Side-chain replacements in a nanobody against a bacterial RidA family protein

Target, a bacterial RidA family protein: MERTYLEPEGLAAPPEPYAHAIRCGDTVYIAGQVAFDEHNNVVGIGDPRKQAERVWHNIRLAVEAAGGKLADVIKITVFLADIRHAPDEIAVRQQLFEPGRCPICTQVQVANLGLPELLMEVDAIAVLK

Starting nanobody, numbered sequentially along the chain: QVQLQESGGGLEQPGGSLRLSCATSGVDFDLVGQGWYRQAPGKQRELVATFISEDFNNYADFVEGRFTISRDNAKNTVYLQMNGLRPEDTAVYYCHAIVSRRGGWTFDHYWGQGTQVTVSS

Backbone model:
Amino acid sequence: MERTYLEPEGLAAPPEPYAHAIRCGDTVYIAGQVAFDEHNNVVGIGDPRKQAERVWHNIRLAVEAAGGKLADVIKITVFLADIRHAPDEIAVRQQLFEPGRCPICTQVQVANLGLPELLMEVDAIAVLK
Amino acid sequence: QVQLQESGGGLEQPGGSLRLSCATSGVDFDLVGQGWYRQAPGKQRELVATFISEDFNNYADFVEGRFTISRDNAKNTVYLQMNGLRPEDTAVYYCHAIVSRRGGWTFDHYWGQGTQVTVSS
């Protein structure tokens, strides 16, 4: 099965050796997205709601680069710097999926994320139709 | 008590335009999200659009760029500009609001009474 390594428009090149997304058949694997703008600057410093909005904006860019859409995301893992930020991520996510069609989710607090200004990171798996 | 007031529905011709509005009042807590759903006779209620932020909104696929959601933050009012109307858009359109409760760990969903949009065939 051929693998397509994706460079989503609107996402800066990864600052480390990883791919933003890989499509394998109808399955798209999306690397953990954080609140980076198109220049890899952190947006929404100290603001977990704005970071959640940007994270989901970046997931949309990644899945669209594979020919999919947000509704195709079926699994996510949410990594939080502080579990008290969970409501902010949930509030954004509730607006993106129809009731009964939400992705599978694990949401946990971790000791650290990749940069001290990052409040959350979300990886995702999509299955296209 | 949270209340949603829709307006702007009506009868229109194919290719025409309508602008729906929905004011949300009675919210003492965070208004988390606002949007629009629709329900045609014999069908399930379906998402049309959700306002998340000025730079990030969500639309159903059938919208195909024809509808635009916007919000007046000062009034907690969302608008749905509906252009290029088709007979398939005929439905009752419901305003939807999500309000956070209890420190943001629970969420309540509120619905308006609905406004009829009819596009002649």

All structures and binding outcomes below are predictions from modeled complexes, not measurements.

(1) The first candidate has aspartate in place of Gly103, a binder CDR3 residue that only grazes target Pro87. The replacement is predicted to enhance affinity over the starting design and is carried forward. Asp103 makes no lasting contact with the target, so the contacts do not explain the gain.

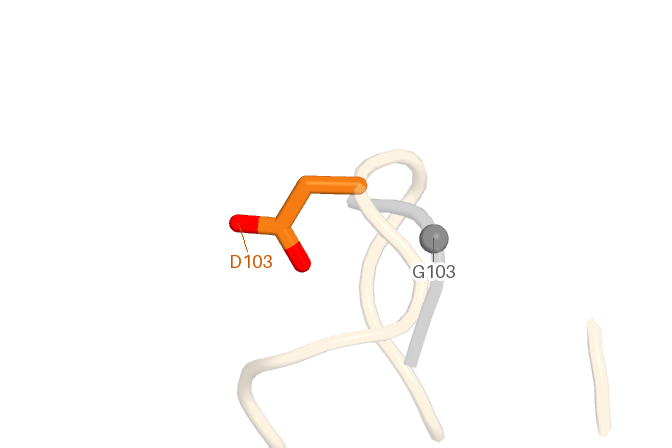
Aspartate in place of binder Gly103, with the old residue in gray and the new in orange; target residues, blue in the close-ups, are too distant to appear here. These views use one predicted model apiece and draw its polar contacts as dashes; the text follows the consensus of the predictions, so the two can differ.

(2) Glutamine in place of Thr50 (CDR2) is combined with valine in place of Phe107 (CDR3). Thr50 rests against target Gln95 and hydrogen-bonds to its backbone, while Phe107 covers target Pro87, Ile90 and Gln94. Computed affinity falls far below that of the best design so far, and neither replacement is kept. Gln50 still touches Gln95 but lacks the hydrogen bond, and Val107 reaches only Gln94. Neighboring contacts shift too: binder Asn58 loses its bond to the target Leu96 backbone, and binder Asp61 no longer lies against target Lys69. Both the lost bonds and the smaller nonpolar surface may contribute, but their effects cannot be separated.

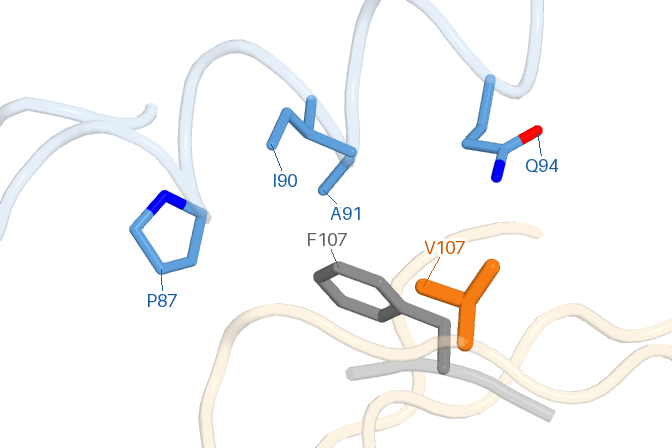
Valine in place of binder Phe107, with target Pro87, Ile90, Ala91 and Gln94.

(3) This candidate has aspartate in place of Asn57 (CDR2) and leucine in place of Ile98 (CDR3). The Asn57 backbone hydrogen-bonds to target Arg60, and Ile98 lies against target Gln94. The pair leaves the nanobody a weaker predicted binder than the best design so far and is dropped. Asp57 keeps the backbone bond, and Leu98 touches target Gln95 as well as Gln94. The contacts reveal neither a cause nor which replacement is responsible.

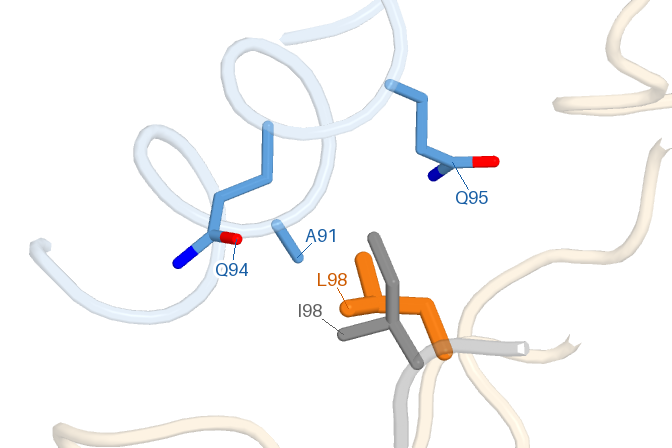
Leucine in place of binder Ile98, with target Ala91, Gln94 and Gln95.

(4) Isoleucine is tried in place of Gly104, a CDR3 residue that brushes target Pro87. The modeled interaction loses strength against the best design so far, and glycine stays. Ile104 does settle against Pro87, while binder Val32 gains contact with target Arg49 and binder Asn58 bonds to the target Gln95 backbone. The cost may instead lie within the loop, since glycine permits backbone angles that are unfavorable for other residues.

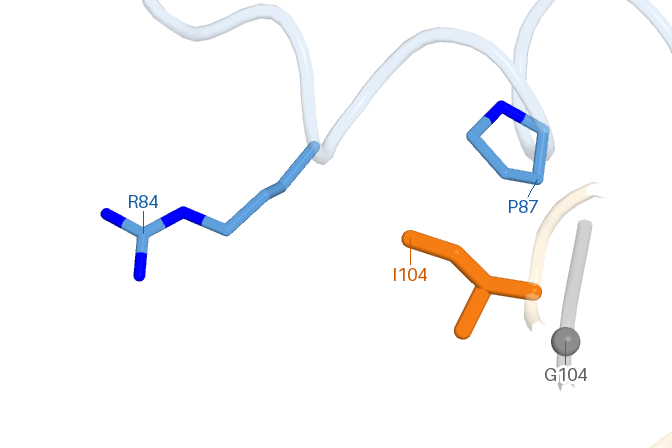
Isoleucine in place of binder Gly104, with target Arg84 and Pro87.

(5) Proline is tried in place of Ser53, a CDR2 residue in marginal contact with target Glu53. This binder is predicted to underperform the best design so far and is set aside. Pro53 is just as marginal a partner for Glu53, so the contacts offer no explanation. Proline restricts the backbone and removes its amide hydrogen, which may disturb the loop.

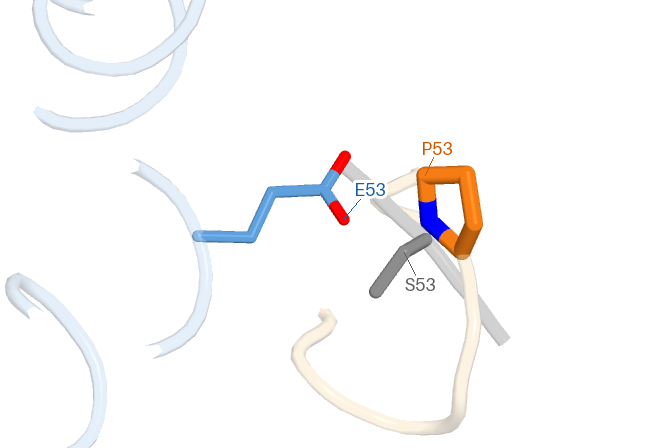
Proline in place of binder Ser53, with target Glu53.

(6) The candidate has arginine in place of Ser100, a CDR3 residue with no persistent target contact. It is expected to associate more readily than the best design so far, and the replacement is carried forward. Arg100 lies against target Pro87 and forms a salt bridge with target Asp88. Its long, positively charged side chain reaches an acid that serine leaves unused, apparently outweighing the repulsion from nearby target Arg49.

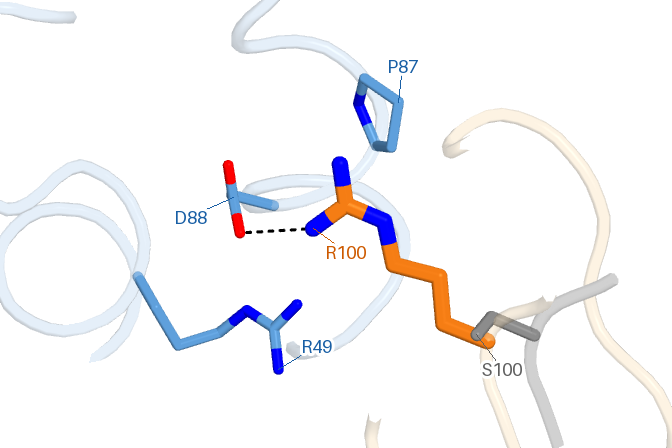
Arginine in place of binder Ser100, with target Arg49, Pro87 and Asp88.

(7) Tyrosine is tried in place of binder Arg100, which touches target Pro87, pairs with Asp88 and sits near the like charge of Arg49. The replacement is predicted to reduce affinity relative to the best design so far, and arginine stays. Tyr100 preserves the Pro87 contact and removes the repulsion, but it cannot form the salt bridge. This suggests that the charge pair matters more than bulk against the proline.

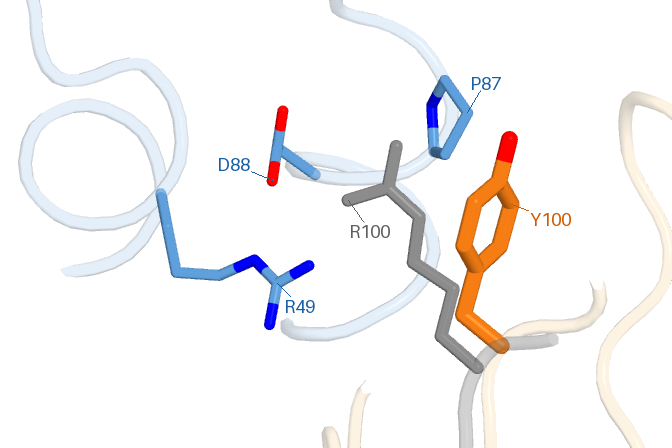
Tyrosine in place of binder Arg100, with target Arg49, Pro87 and Asp88.

(8) Arginine is tried in place of binder Gly104, which lightly touches target Pro87. In silico, affinity declines relative to the best design so far, and the replacement is dropped. Arg104 only skims target Arg84 and Pro87, and the adjacent binder Trp105 loses its contact with Arg84. With both a nonpolar and a charged side chain disfavored here, the loop probably benefits from the small size or flexibility of glycine.

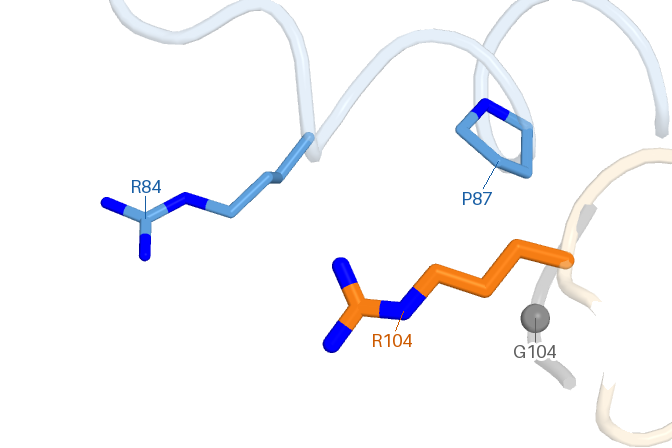
Arginine in place of binder Gly104, with target Arg84 and Pro87.

(9) Two CDR1 replacements come together, glutamate in place of Asp30 and threonine in place of Val32. Asp30 forms a salt bridge with target Arg49, while Val32 lies against target Ala91 and hydrogen-bonds through its backbone to target Gln95. The pair makes the nanobody a stronger predicted binder than the best design so far, and both are carried forward. Glu30 has no stable target contact, whereas Thr32 keeps the Ala91 contact and directs its backbone bond to Arg49. Binder Arg100 is no longer close to Arg49, although binder His109 loses a hydrogen bond to target Gln94. A better arrangement around Arg49 may explain the gain, which cannot be assigned to either replacement alone.

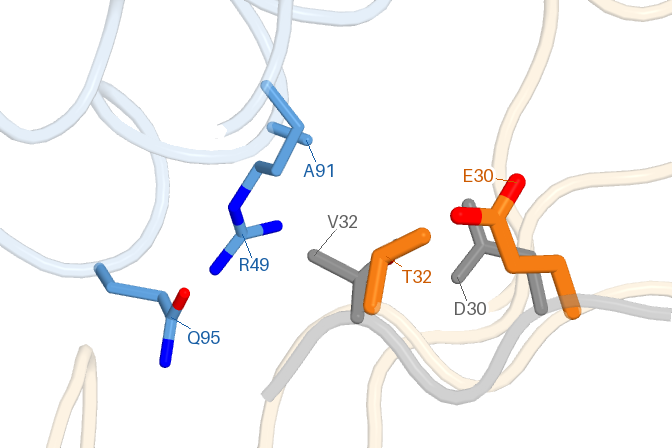
Glutamate in place of binder Asp30 and threonine in place of Val32, with target Arg49, Ala91 and Gln95.

(10) Tyrosine in place of Ile52 (CDR2) is combined with leucine in place of His109 (CDR3). Ile52 nestles against target Glu53, Gln95 and Leu96, while His109 only grazes target Gln94. The predicted interaction is far weaker than that of the best design so far, and neither replacement is kept. The complex cannot be modeled reliably, so the new contacts are unknown. A tyrosine ring may be too large for the space isoleucine fills, but Leu109 could also contribute.

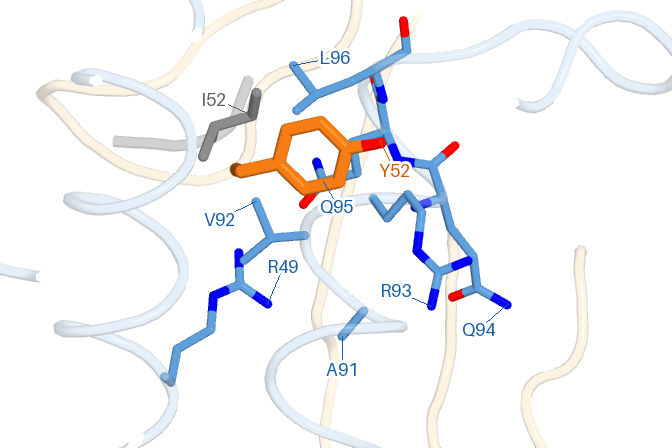
Tyrosine in place of binder Ile52, overlaid on the earlier design's pose, with target Arg49 and the stretch from Ala91 to Leu96.

(11) Glutamine is tried in place of Gly33, a CDR1 residue in slight contact with target Gln95. This binder is predicted to fall far short of the best design so far, and glycine stays. Gln33 lies against target Ala91 and Gln95 and hydrogen-bonds to Gln94 and the Ala91 backbone. However, binder Thr32 loses its hold on target Arg49 and Ala91. The added side chain seems to displace its neighbor, at a cost that the new bonds do not repay.

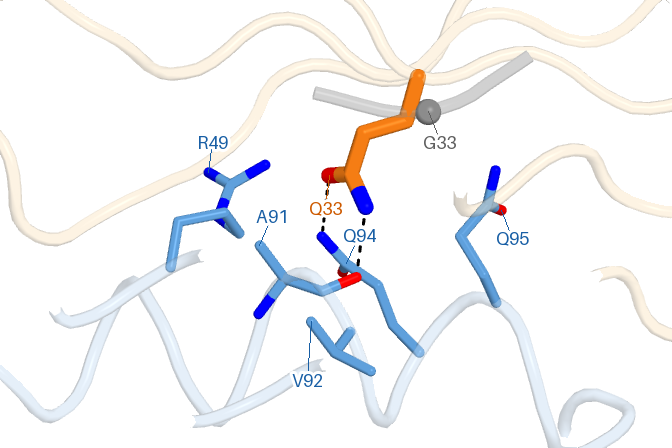
Glutamine in place of binder Gly33, with target Arg49, Ala91, Val92, Gln94 and Gln95.

(12) The candidate has serine in place of binder Thr50, which touches target Gln95 and bonds to its backbone. It is expected to associate about as readily as the best design so far, which keeps its threonine. Ser50 preserves both interactions. A hydroxyl on a short side chain thus appears sufficient, with the threonine methyl adding little.

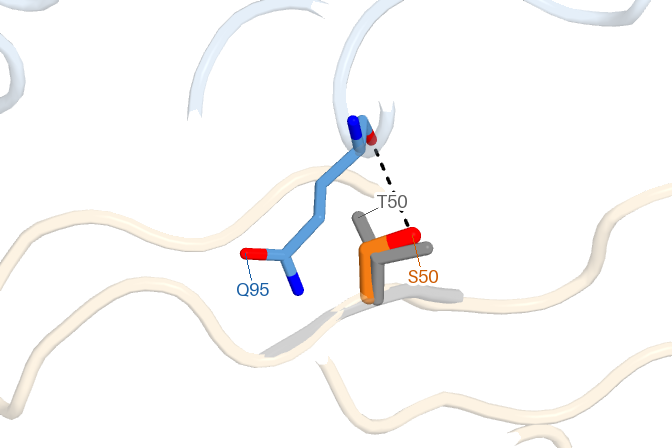
Serine in place of binder Thr50, with target Gln95.

(13) Serine in place of Asp55 is combined with lysine in place of Phe56, both in CDR2. Asp55 only brushes target His57, whereas Phe56 sits among target Trp56, His57, Arg60, Leu70 and Leu96. The pair is predicted to reduce affinity sharply relative to the best design so far and is dropped. No dependable binding pose emerges. Exchanging an aromatic ring for a positive charge in a largely nonpolar patch beside Arg60 is a plausible cause, although neither replacement is tested alone.

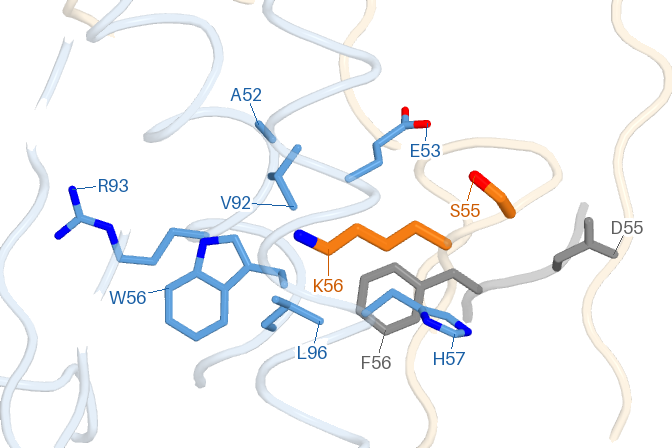
Serine in place of binder Asp55 and lysine in place of Phe56, overlaid on the earlier design's pose, with target residues including Glu53, Trp56, His57 and Leu96.

(14) Threonine is tried in place of binder Ser53, which just reaches target Glu53. Computed affinity is on par with the best design so far, and serine is retained. Thr53 rests more fully against Glu53, with no evident benefit. Taken with the proline result, this suggests that the position depends more on its backbone than on added contact.

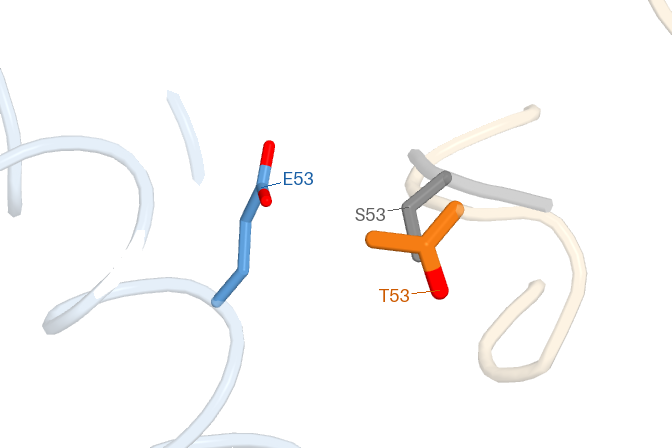
Threonine in place of binder Ser53, with target Glu53.

(15) Glutamine is tried in place of binder Arg100, which lies against target Pro87 and pairs with Asp88. The replacement leaves the nanobody a weaker predicted binder than the best design so far and is not kept. Gln100 gives up both contacts and hydrogen-bonds to target Arg49, which also gains a salt bridge from binder Glu30. Binder Thr32 loses target Arg49 and Ala91, and binder Trp105 trades target Arg84 for Ala86. As with tyrosine, loss of the Asp88 salt bridge is a likely cause.

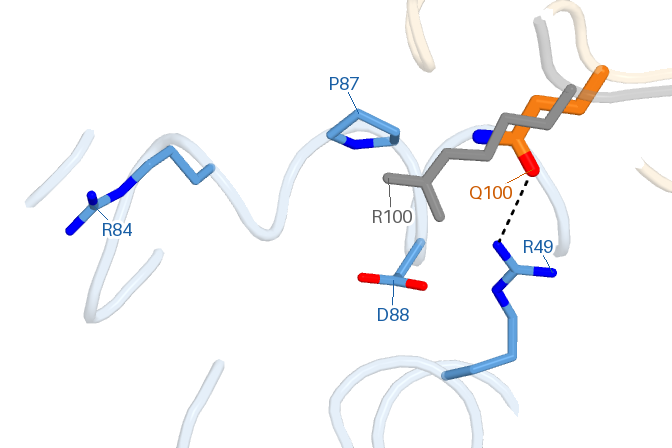
Glutamine in place of binder Arg100, with target Arg49, Arg84, Pro87 and Asp88.

The best design overall is candidate 9, which carries Glu30, Thr32, Arg100 and Asp103. Its interface is modeled with confidence, and it is predicted to bind far better than the starting nanobody.

Final sequence: QVQLQESGGGLEQPGGSLRLSCATSGVDFELTGQGWYRQAPGKQRELVATFISEDFNNYADFVEGRFTISRDNAKNTVYLQMNGLRPEDTAVYYCHAIVRRRDGWTFDHYWGQGTQVTVSS

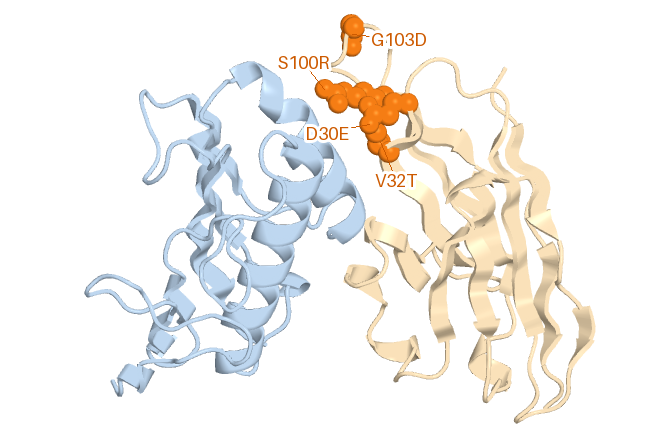
The final complex, with the target in pale blue, the binder in pale orange and the side chains that differ from the start as orange spheres.

On this mostly helical face of the target, the predictions favor nonpolar contact supported by well-placed polar bonds. In CDR2, they favor keeping binder Phe56 against target Trp56, His57, Arg60, Leu70 and Leu96, and binder Ile52 against target Glu53, Gln95 and Leu96. In CDR3, binder Trp105 and Phe107 cover the target surface from Arg84 to Gln94. The support for Ile52, Phe56 and Phe107 comes from paired replacements, and Trp105 is never varied.

Among polar contacts, the predictions favor arginine at binder position 100 to pair with target Asp88, and threonine or serine at 50 to bond to the target Gln95 backbone. Binder Asn58, also never varied, bonds to the backbone of target Gln95 and Leu96, and framework Leu47 and Asp61 meet target Glu98 and Lys69, respectively. Thr32, beside target Arg49 and Ala91, is favored together with Glu30, and Asp103 is favored without a lasting contact. The predictions argue against adding bulk at binder Gly33 or Gly104, placing proline at 53, or removing the charge at 100, even where the replacement creates new contacts.